# Side-chain swaps in a minibinder against a VbhA antitoxin domain

The binder covered a mostly helical surface of an antitoxin VbhA domain-containing protein from Gammaproteobacteria. There, valines, a leucine, a methionine and a tryptophan lay among charged side chains, and the target's C-terminal tail completed the site.

Target sequence: MTDTSTEAHRRACEARTWLREGYVTEAKVAELMQRISDKRGCAAANELREEMRLQWKSRREWWEGAPL

Starting binder, 93 residues: SRRWRRLYELGERNPEVRRPVREIFELGGGGFRFVFLDMDDAKKVRKAVESALKKAKVSPEILEQLEEIAEATNRAIAELEKEEAAKKAAASQ

Folding the sequences together gives this model.
Amino acid sequence: MTDTSTEAHRRACEARTWLREGYVTEAKVAELMQRISDKRGCAAANELREEMRLQWKSRREWWEGAPL
Amino acid sequence: SRRWRRLYELGERNPEVRRPVREIFELGGGGFRFVFLDMDDAKKVRKAVESALKKAKVSPEILEQLEEIAEATNRAIAELEKEEAAKKAAASQ
């Protein structure tokens, strides 16, 4: 069984990792979404994209030196 | 990216536009990360740009940058509206 708070943390950490790696442009995000969709299905890709949006929006809270 | 940092700095030094410029950067980010906007945030960015444009009395430089942001925001909104229409059409059929 998946612990809901543990899974939420895992999703947040995954999204933060992609954002730090520079996946913050249309081209790179589109490439990532295609790659995740191919490996894990469209639902997983959409979920990751949404998490990246939320983590980007809150980047000042977790990302020291975040891009403007 | 230097142009975007300069816009941010000009906004910080100019109280009239400080708030709307900060909102543009918080929602859209510098160098253009409009890829992360949803419709509500895109509309907030558009409103912030319009507010800044009305209040900017000053610099051709800041005006040009705000106009570029306005164009990008309108494209993002158009794409989001297109996606919503496609989802609605698919759900209705």
């Amino acid at each position: 069984m998946t612990d809901t708070s543990t899974e939420a943390h895992r999703r947040a950490c995954e999204a933060r990792t992609w954002l730090r790696e520079g996946y913050v442009t249309e081209a790179k995000v589109a490439e990532l979404m295609q790659r995740i969709s191919d490996k894990r299905g469209c639902a997983a890709a959409n979920e990751l994209r949404e998490e990246m949006r939320l983590q980007w929006k809150s980047r000042r809270e977790w990302w020291e030196g975040a891009p403007l | 990216s230097r142009r975007w940092r300069r816009l941010y700095e000009l906004g910080e030094r100019n109280p009239e536009v400080r708030r709307p410029v900060r909102e543009i950067f918080e929602l859209g980010g510098g160098g253009f990360r409009f890829v992360f906007l949803d419709m509500d945030d895109a509309k907030k960015v558009r409103k912030a740009v319009e507010s800044a444009l009305k209040k900017a009395k000053v610099s051709p430089e800041i005006l040009e940058q705000l106009e570029e942001i306005a164009e990008a925001t309108n494209r993002a909104i158009a794409e989001l509206e297109k996606e919503e229409a496609a989802k609605k059409a698919a759900a209705s059929q």

All structures and binding outcomes here were computed, and none was measured. Each variant was made from the best design so far, the template, and compared with it. Swaps always refer to the binder.

Variant 1. Y8R/A86K ranked lower than the starting template. Binder Y8, in the first helix, had rested against target L68, whereas A86, in the fourth, had no lasting contact. The variant could not be placed reliably on the target. Losing the aromatic contact was a plausible cause, but neither swap was tested alone.

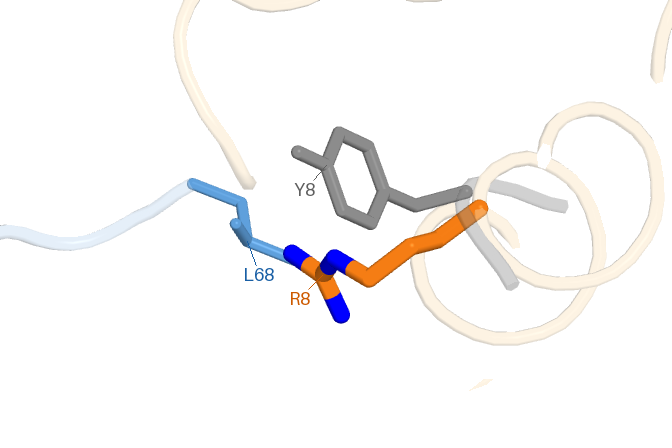
Y8R near target L68, with the variant laid onto the earlier pose; the old side chain is gray, the new one orange and the target blue. Dashes in these pictures mark polar contacts in a single prediction; the discussion ignores those that don't recur across predictions.

Variant 2. N14D left predicted binding essentially unchanged, and the template was kept. Neither asparagine nor aspartate at this loop position made steady contact with the target, which probably explained why the added charge mattered little.

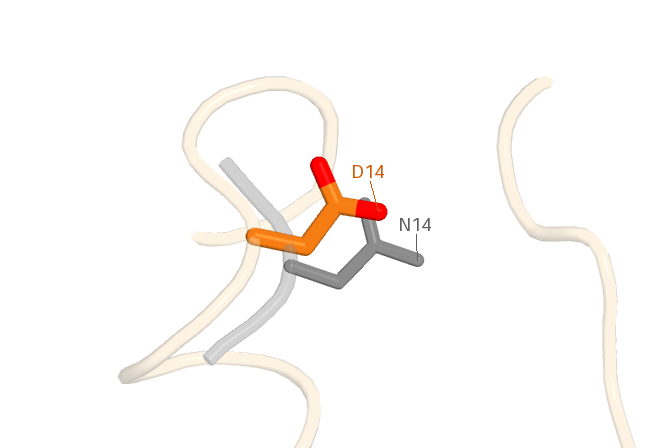
N14D, with the old binder laid onto the new pose and no target residue close enough to draw.

Variant 3. F25E was predicted to bind worse. From the second helix, binder F25 had leaned on target L68 and made a backbone hydrogen bond with target R59. Glutamate left the binding arrangement uncertain, presumably because a carboxylate is a poor partner for a nonpolar leucine.

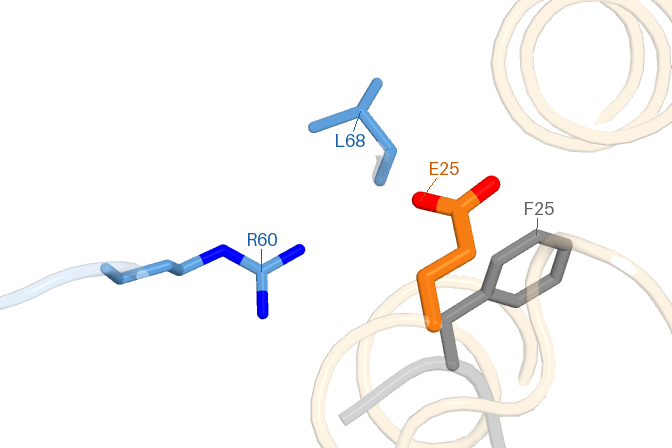
F25E with target R60 and L68.

Variant 4. R33V/F36R weakened the modelled interaction. In the binder's loop, R33 had lain against target V24 and W56, while F36 had nestled among target L19, V24, V29, M52, R53 and W56. No dependable complex emerged. Burying arginine's charge in that largely hydrophobic patch would be costly, although R33V may also have contributed.

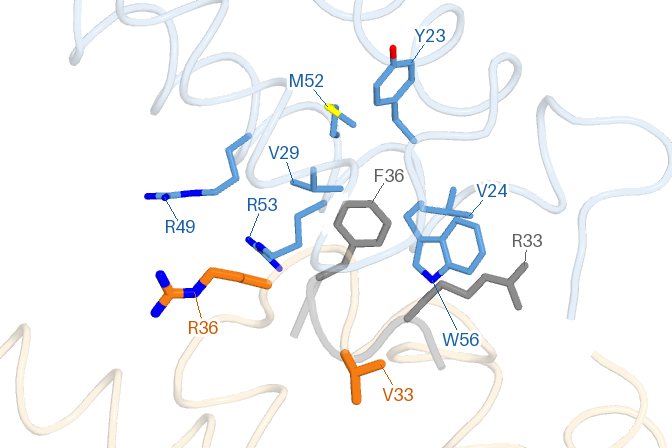
R33V/F36R with target residues including V24, V29, M52 and W56.

Variant 5. V35E gave a poorer predicted binder. Valine at this loop position had touched target E26 and V29, and with glutamate the binder's placement became doubtful. The new acid probably both spoiled a nonpolar contact and repelled target E26.

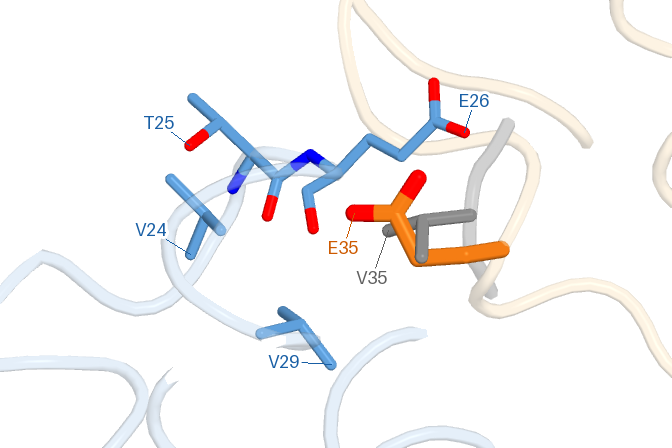
V35E with target V24, T25, E26 and V29.

Variant 6. R33L ranked about level with the template and was not kept. The arginine had contacted target V24 and W56, whereas leucine found no steady partner. Those arginine contacts apparently brought little net benefit.

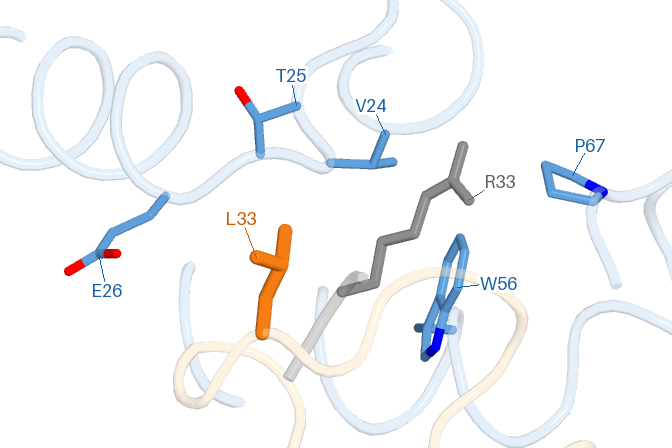
R33L with target V24, T25, E26, W56 and P67.

Variant 7. G28I/F36L improved predicted binding and became the template. Binder position 28, in the second helix, only grazed target W56 before and after. Binder L36 kept the contacts with target L19, V24 and W56, a narrower footprint than phenylalanine's. Elsewhere, binder L37 gained a backbone hydrogen bond with target R53, binder D38 a salt bridge with target K57, and binder W4 a contact with target L68, while binder F25 lost its bond to target R59. The smaller leucine may have let the loop settle better, but the swaps were not separated.

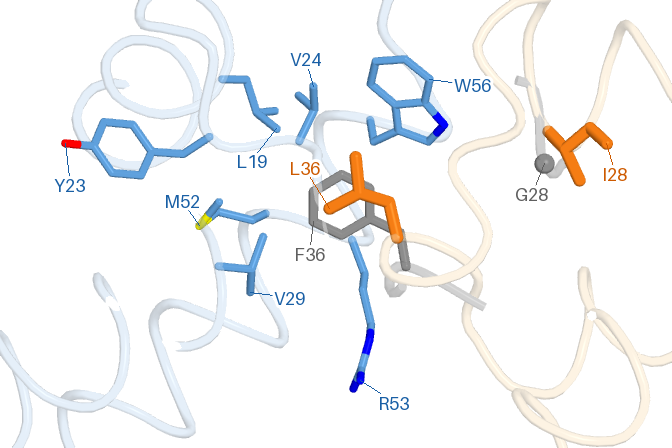
G28I/F36L with target residues including L19, V24, R53 and W56.

Variant 8. With G30P, the modelled interaction got stronger, and the swap was carried forward. Glycine's backbone hydrogen bond with target L68 gave way to proline packing against that residue. Binder R33 gained a hydrogen bond to the backbone of target V24, and binder L80 and E83 met target R53 and R49, respectively, though binder W4 lost its contact. Proline's ring plausibly supplied nonpolar surface while stiffening the loop.

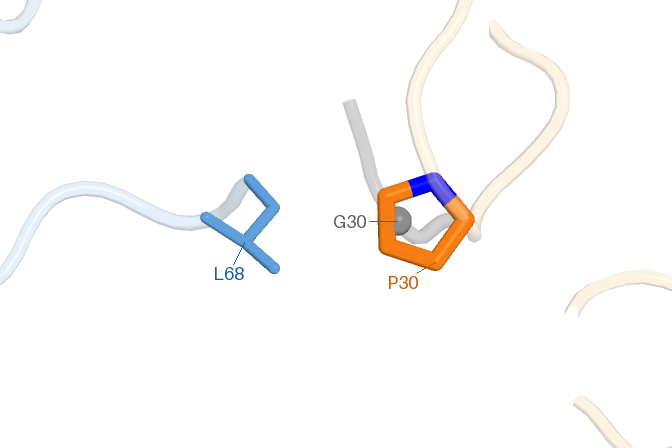
G30P with target L68.

Variant 9. L36H/L37M ranked far lower. Binder L36 had sat against target L19, V24 and W56, and binder L37 had made a backbone hydrogen bond with target R53. The variant had no well-defined position on the target. Polar histidine probably suited the hydrophobic patch poorly, though methionine's share remained unknown.

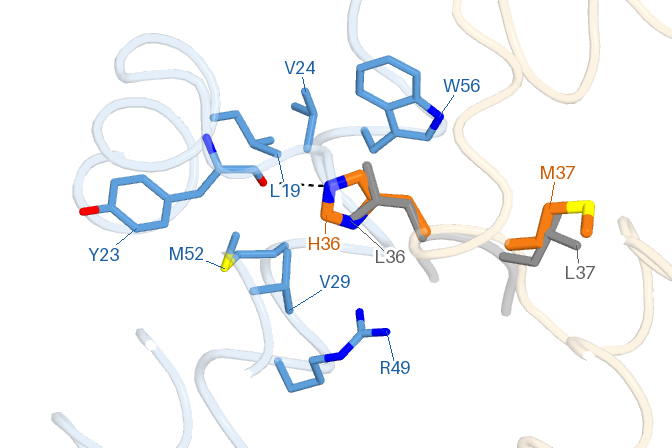
L36H/L37M with target residues including L19, V24, M52 and W56.

Variant 10. E83Y reduced predicted binding. From the fourth helix, binder E83 had formed salt bridges with target R49 and R53. Tyrosine instead touched target N46 and E50, hydrogen-bonding to the latter, and binder L37 lost its bond with target R53. New salt bridges from binder R75 to target E26 and binder E79 to target R49 apparently could not make up for the lost charge pairing.

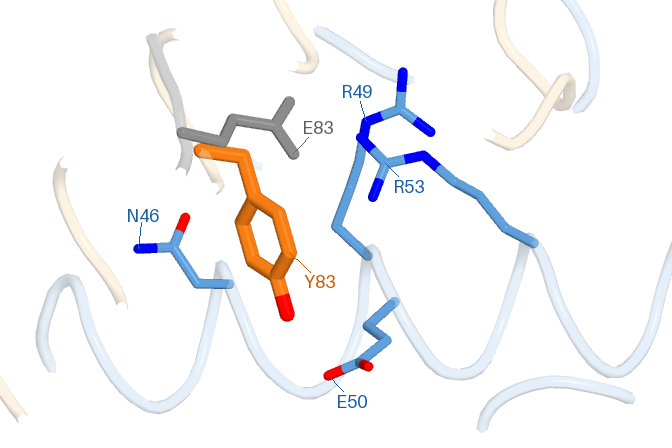
E83Y with target N46, R49, E50 and R53.

Variant 11. L36A/E83L was predicted to bind far worse. Alanine removed most of the side chain that had reached target L19, V24 and W56, while leucine removed the charge paired with target R49 and R53. No trustworthy complex was obtained, and both losses may have mattered.

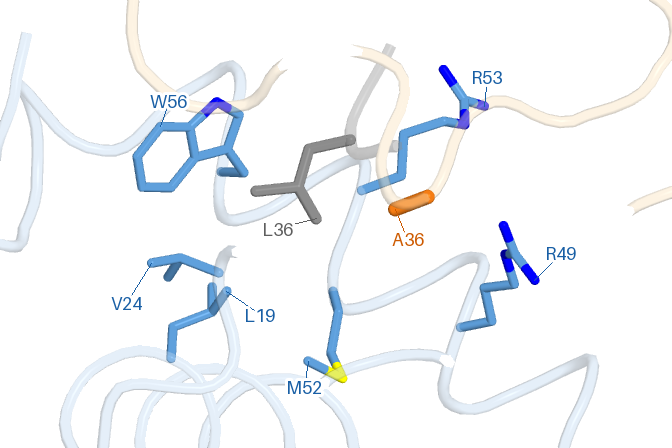
L36A with target L19, V24, R49, M52, R53 and W56.

Variant 12. F32G/V35P ranked higher and became the template. Binder F32 had lacked a steady partner, and glycine just brushed target V24 and T25. Binder P35 kept valine's contacts with target T25, E26 and V29 and added a backbone hydrogen bond with target R53. Binder L36 reached target M52, and binder R75 paired with target E26. In exchange, binder P30 left target L68, and binder R33 lost its bond to target V24 and approached the positive target R59. A flexible glycine and a rigid proline may together have reshaped the loop.

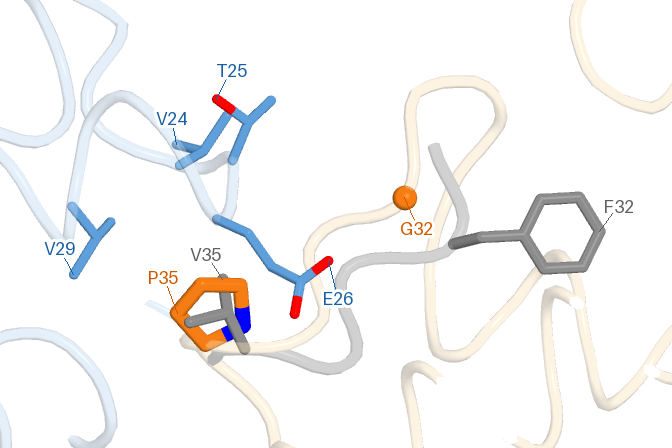
F32G/V35P with target V24, T25, E26 and V29.

Variant 13. P35V made the modelled interaction far weaker. Valine still touched target T25, E26 and V29, but the bond with target R53 disappeared and the binder shifted. Binder L36, R75 and E79 lost their contacts with target M52, E26 and R49, respectively. Because binder G32 stayed, this reversal isolated proline's value in that setting, which probably lay in shaping the backbone.

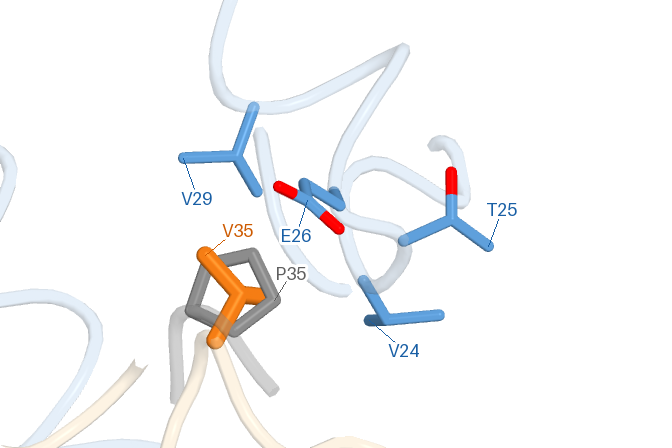
P35V with target V24, T25, E26 and V29.

Variant 14. E83Y, now on the newer template, gave a far poorer predicted binder. The salt bridges with target R49 and R53 were exchanged for a contact with target N46, and binder P35 and L37 lost their backbone bonds with target R53. Both tyrosine variants thus suggested that an acid here helped hold that arginine beside the binder's loop.

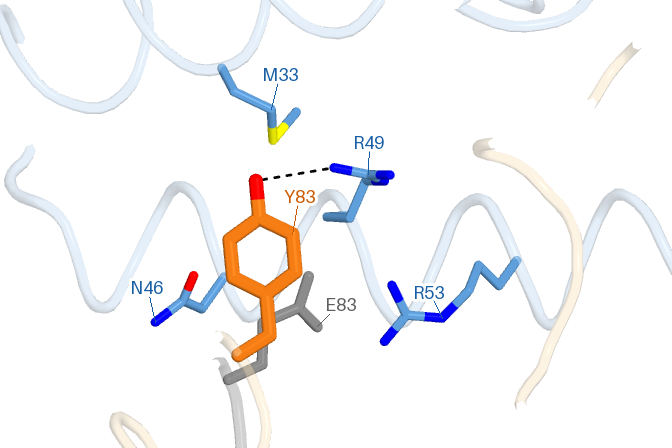
E83Y with target M33, N46, R49 and R53.

Variant 15. R33A was predicted to bind better and was kept. Alanine still touched target V24 and W56, gave up arginine's hydrogen bond to target L68, and bonded backbone to backbone with V24. The like-charge encounter with target R59 vanished. Binder E26 and L27 gained backbone bonds with target R59 and W56, and binder P30 met target P67, although some packing was lost, including binder L36 against target L19. Relief of repulsion was a plausible explanation, since the neutral R33L swap had been tested before that encounter arose.

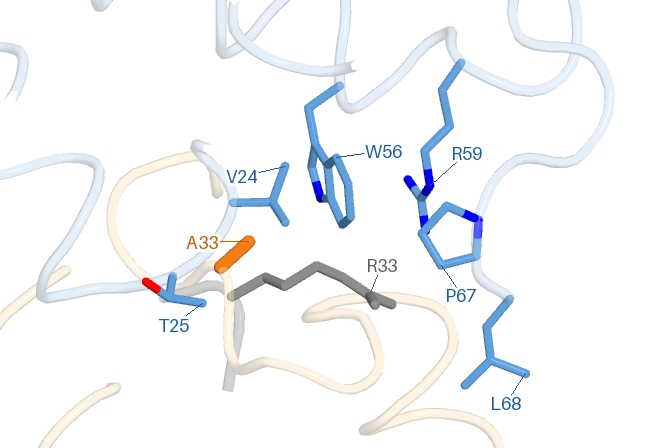
R33A with target V24, T25, W56, R59, P67 and L68.

Variant 16. A33F/L37Q ranked far lower. Binder A33 had fitted against target V24 and W56, while binder L37 had only skimmed target R53. The variant's placement was unreliable. A bulky ring may have obstructed the close backbone approach to target V24, but glutamine could not be ruled out as a cause.

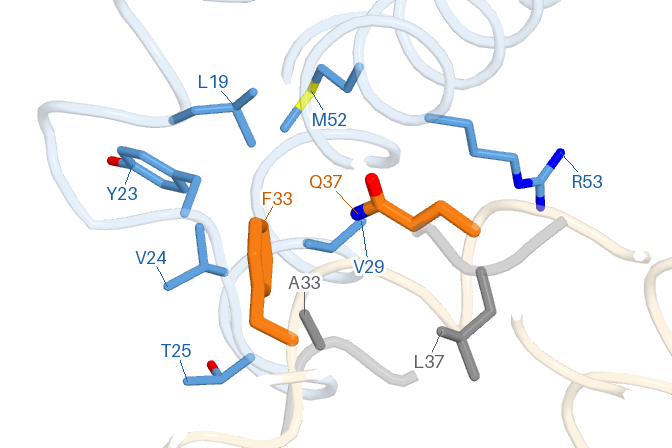
A33F/L37Q, laid onto the earlier pose, with target residues including Y23, V24, T25 and R53.

The best design overall was variant 15, carrying G28I/G30P/F32G/R33A/V35P/F36L. It ranked far higher than the start, and its interface was predicted with confidence.

Final sequence: SRRWRRLYELGERNPEVRRPVREIFELIGPGGAFPLLDMDDAKKVRKAVESALKKAKVSPEILEQLEEIAEATNRAIAELEKEEAAKKAAASQ

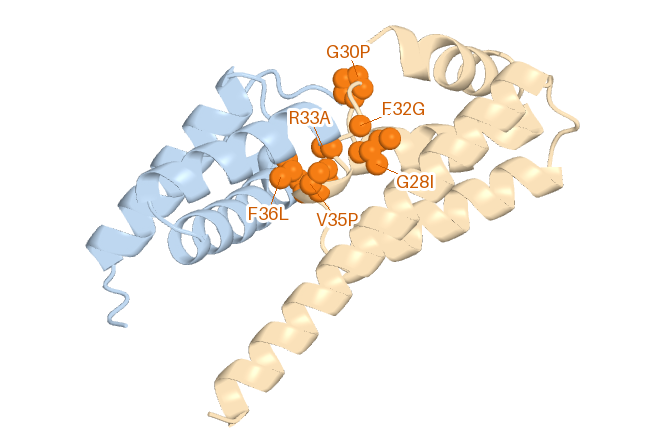
The whole final complex, with the target pale blue, the binder pale orange and side chains that differ from the start as orange spheres.

The predictions favored an interface centered on the binder's loop. Position 36 called for a hydrophobic side chain, leucine in the best design, against target V24, V29, M52 and W56. Proline was preferred at 35, beside target E26 and V29, and at 30, against target P67 and L68. A small alanine at 33 suited backbone pairing with target V24, and binder G32 paired likewise with target E26, though neither G32 nor I28 was tested alone.

Around that loop, the predictions favored nonpolar binder F25 against target L68 and an acid at binder position 83 facing target R49 and R53. Binder D38 and D41 also paired with target K57, and binder R75 and K87 with target E26 and E50, respectively. The rankings argued against acids at binder positions 25 and 35 and against giving up P35 or E83. Less directly, through combined swaps, they disfavored charged, polar or tiny residues at 36 and a bulky aromatic at 33.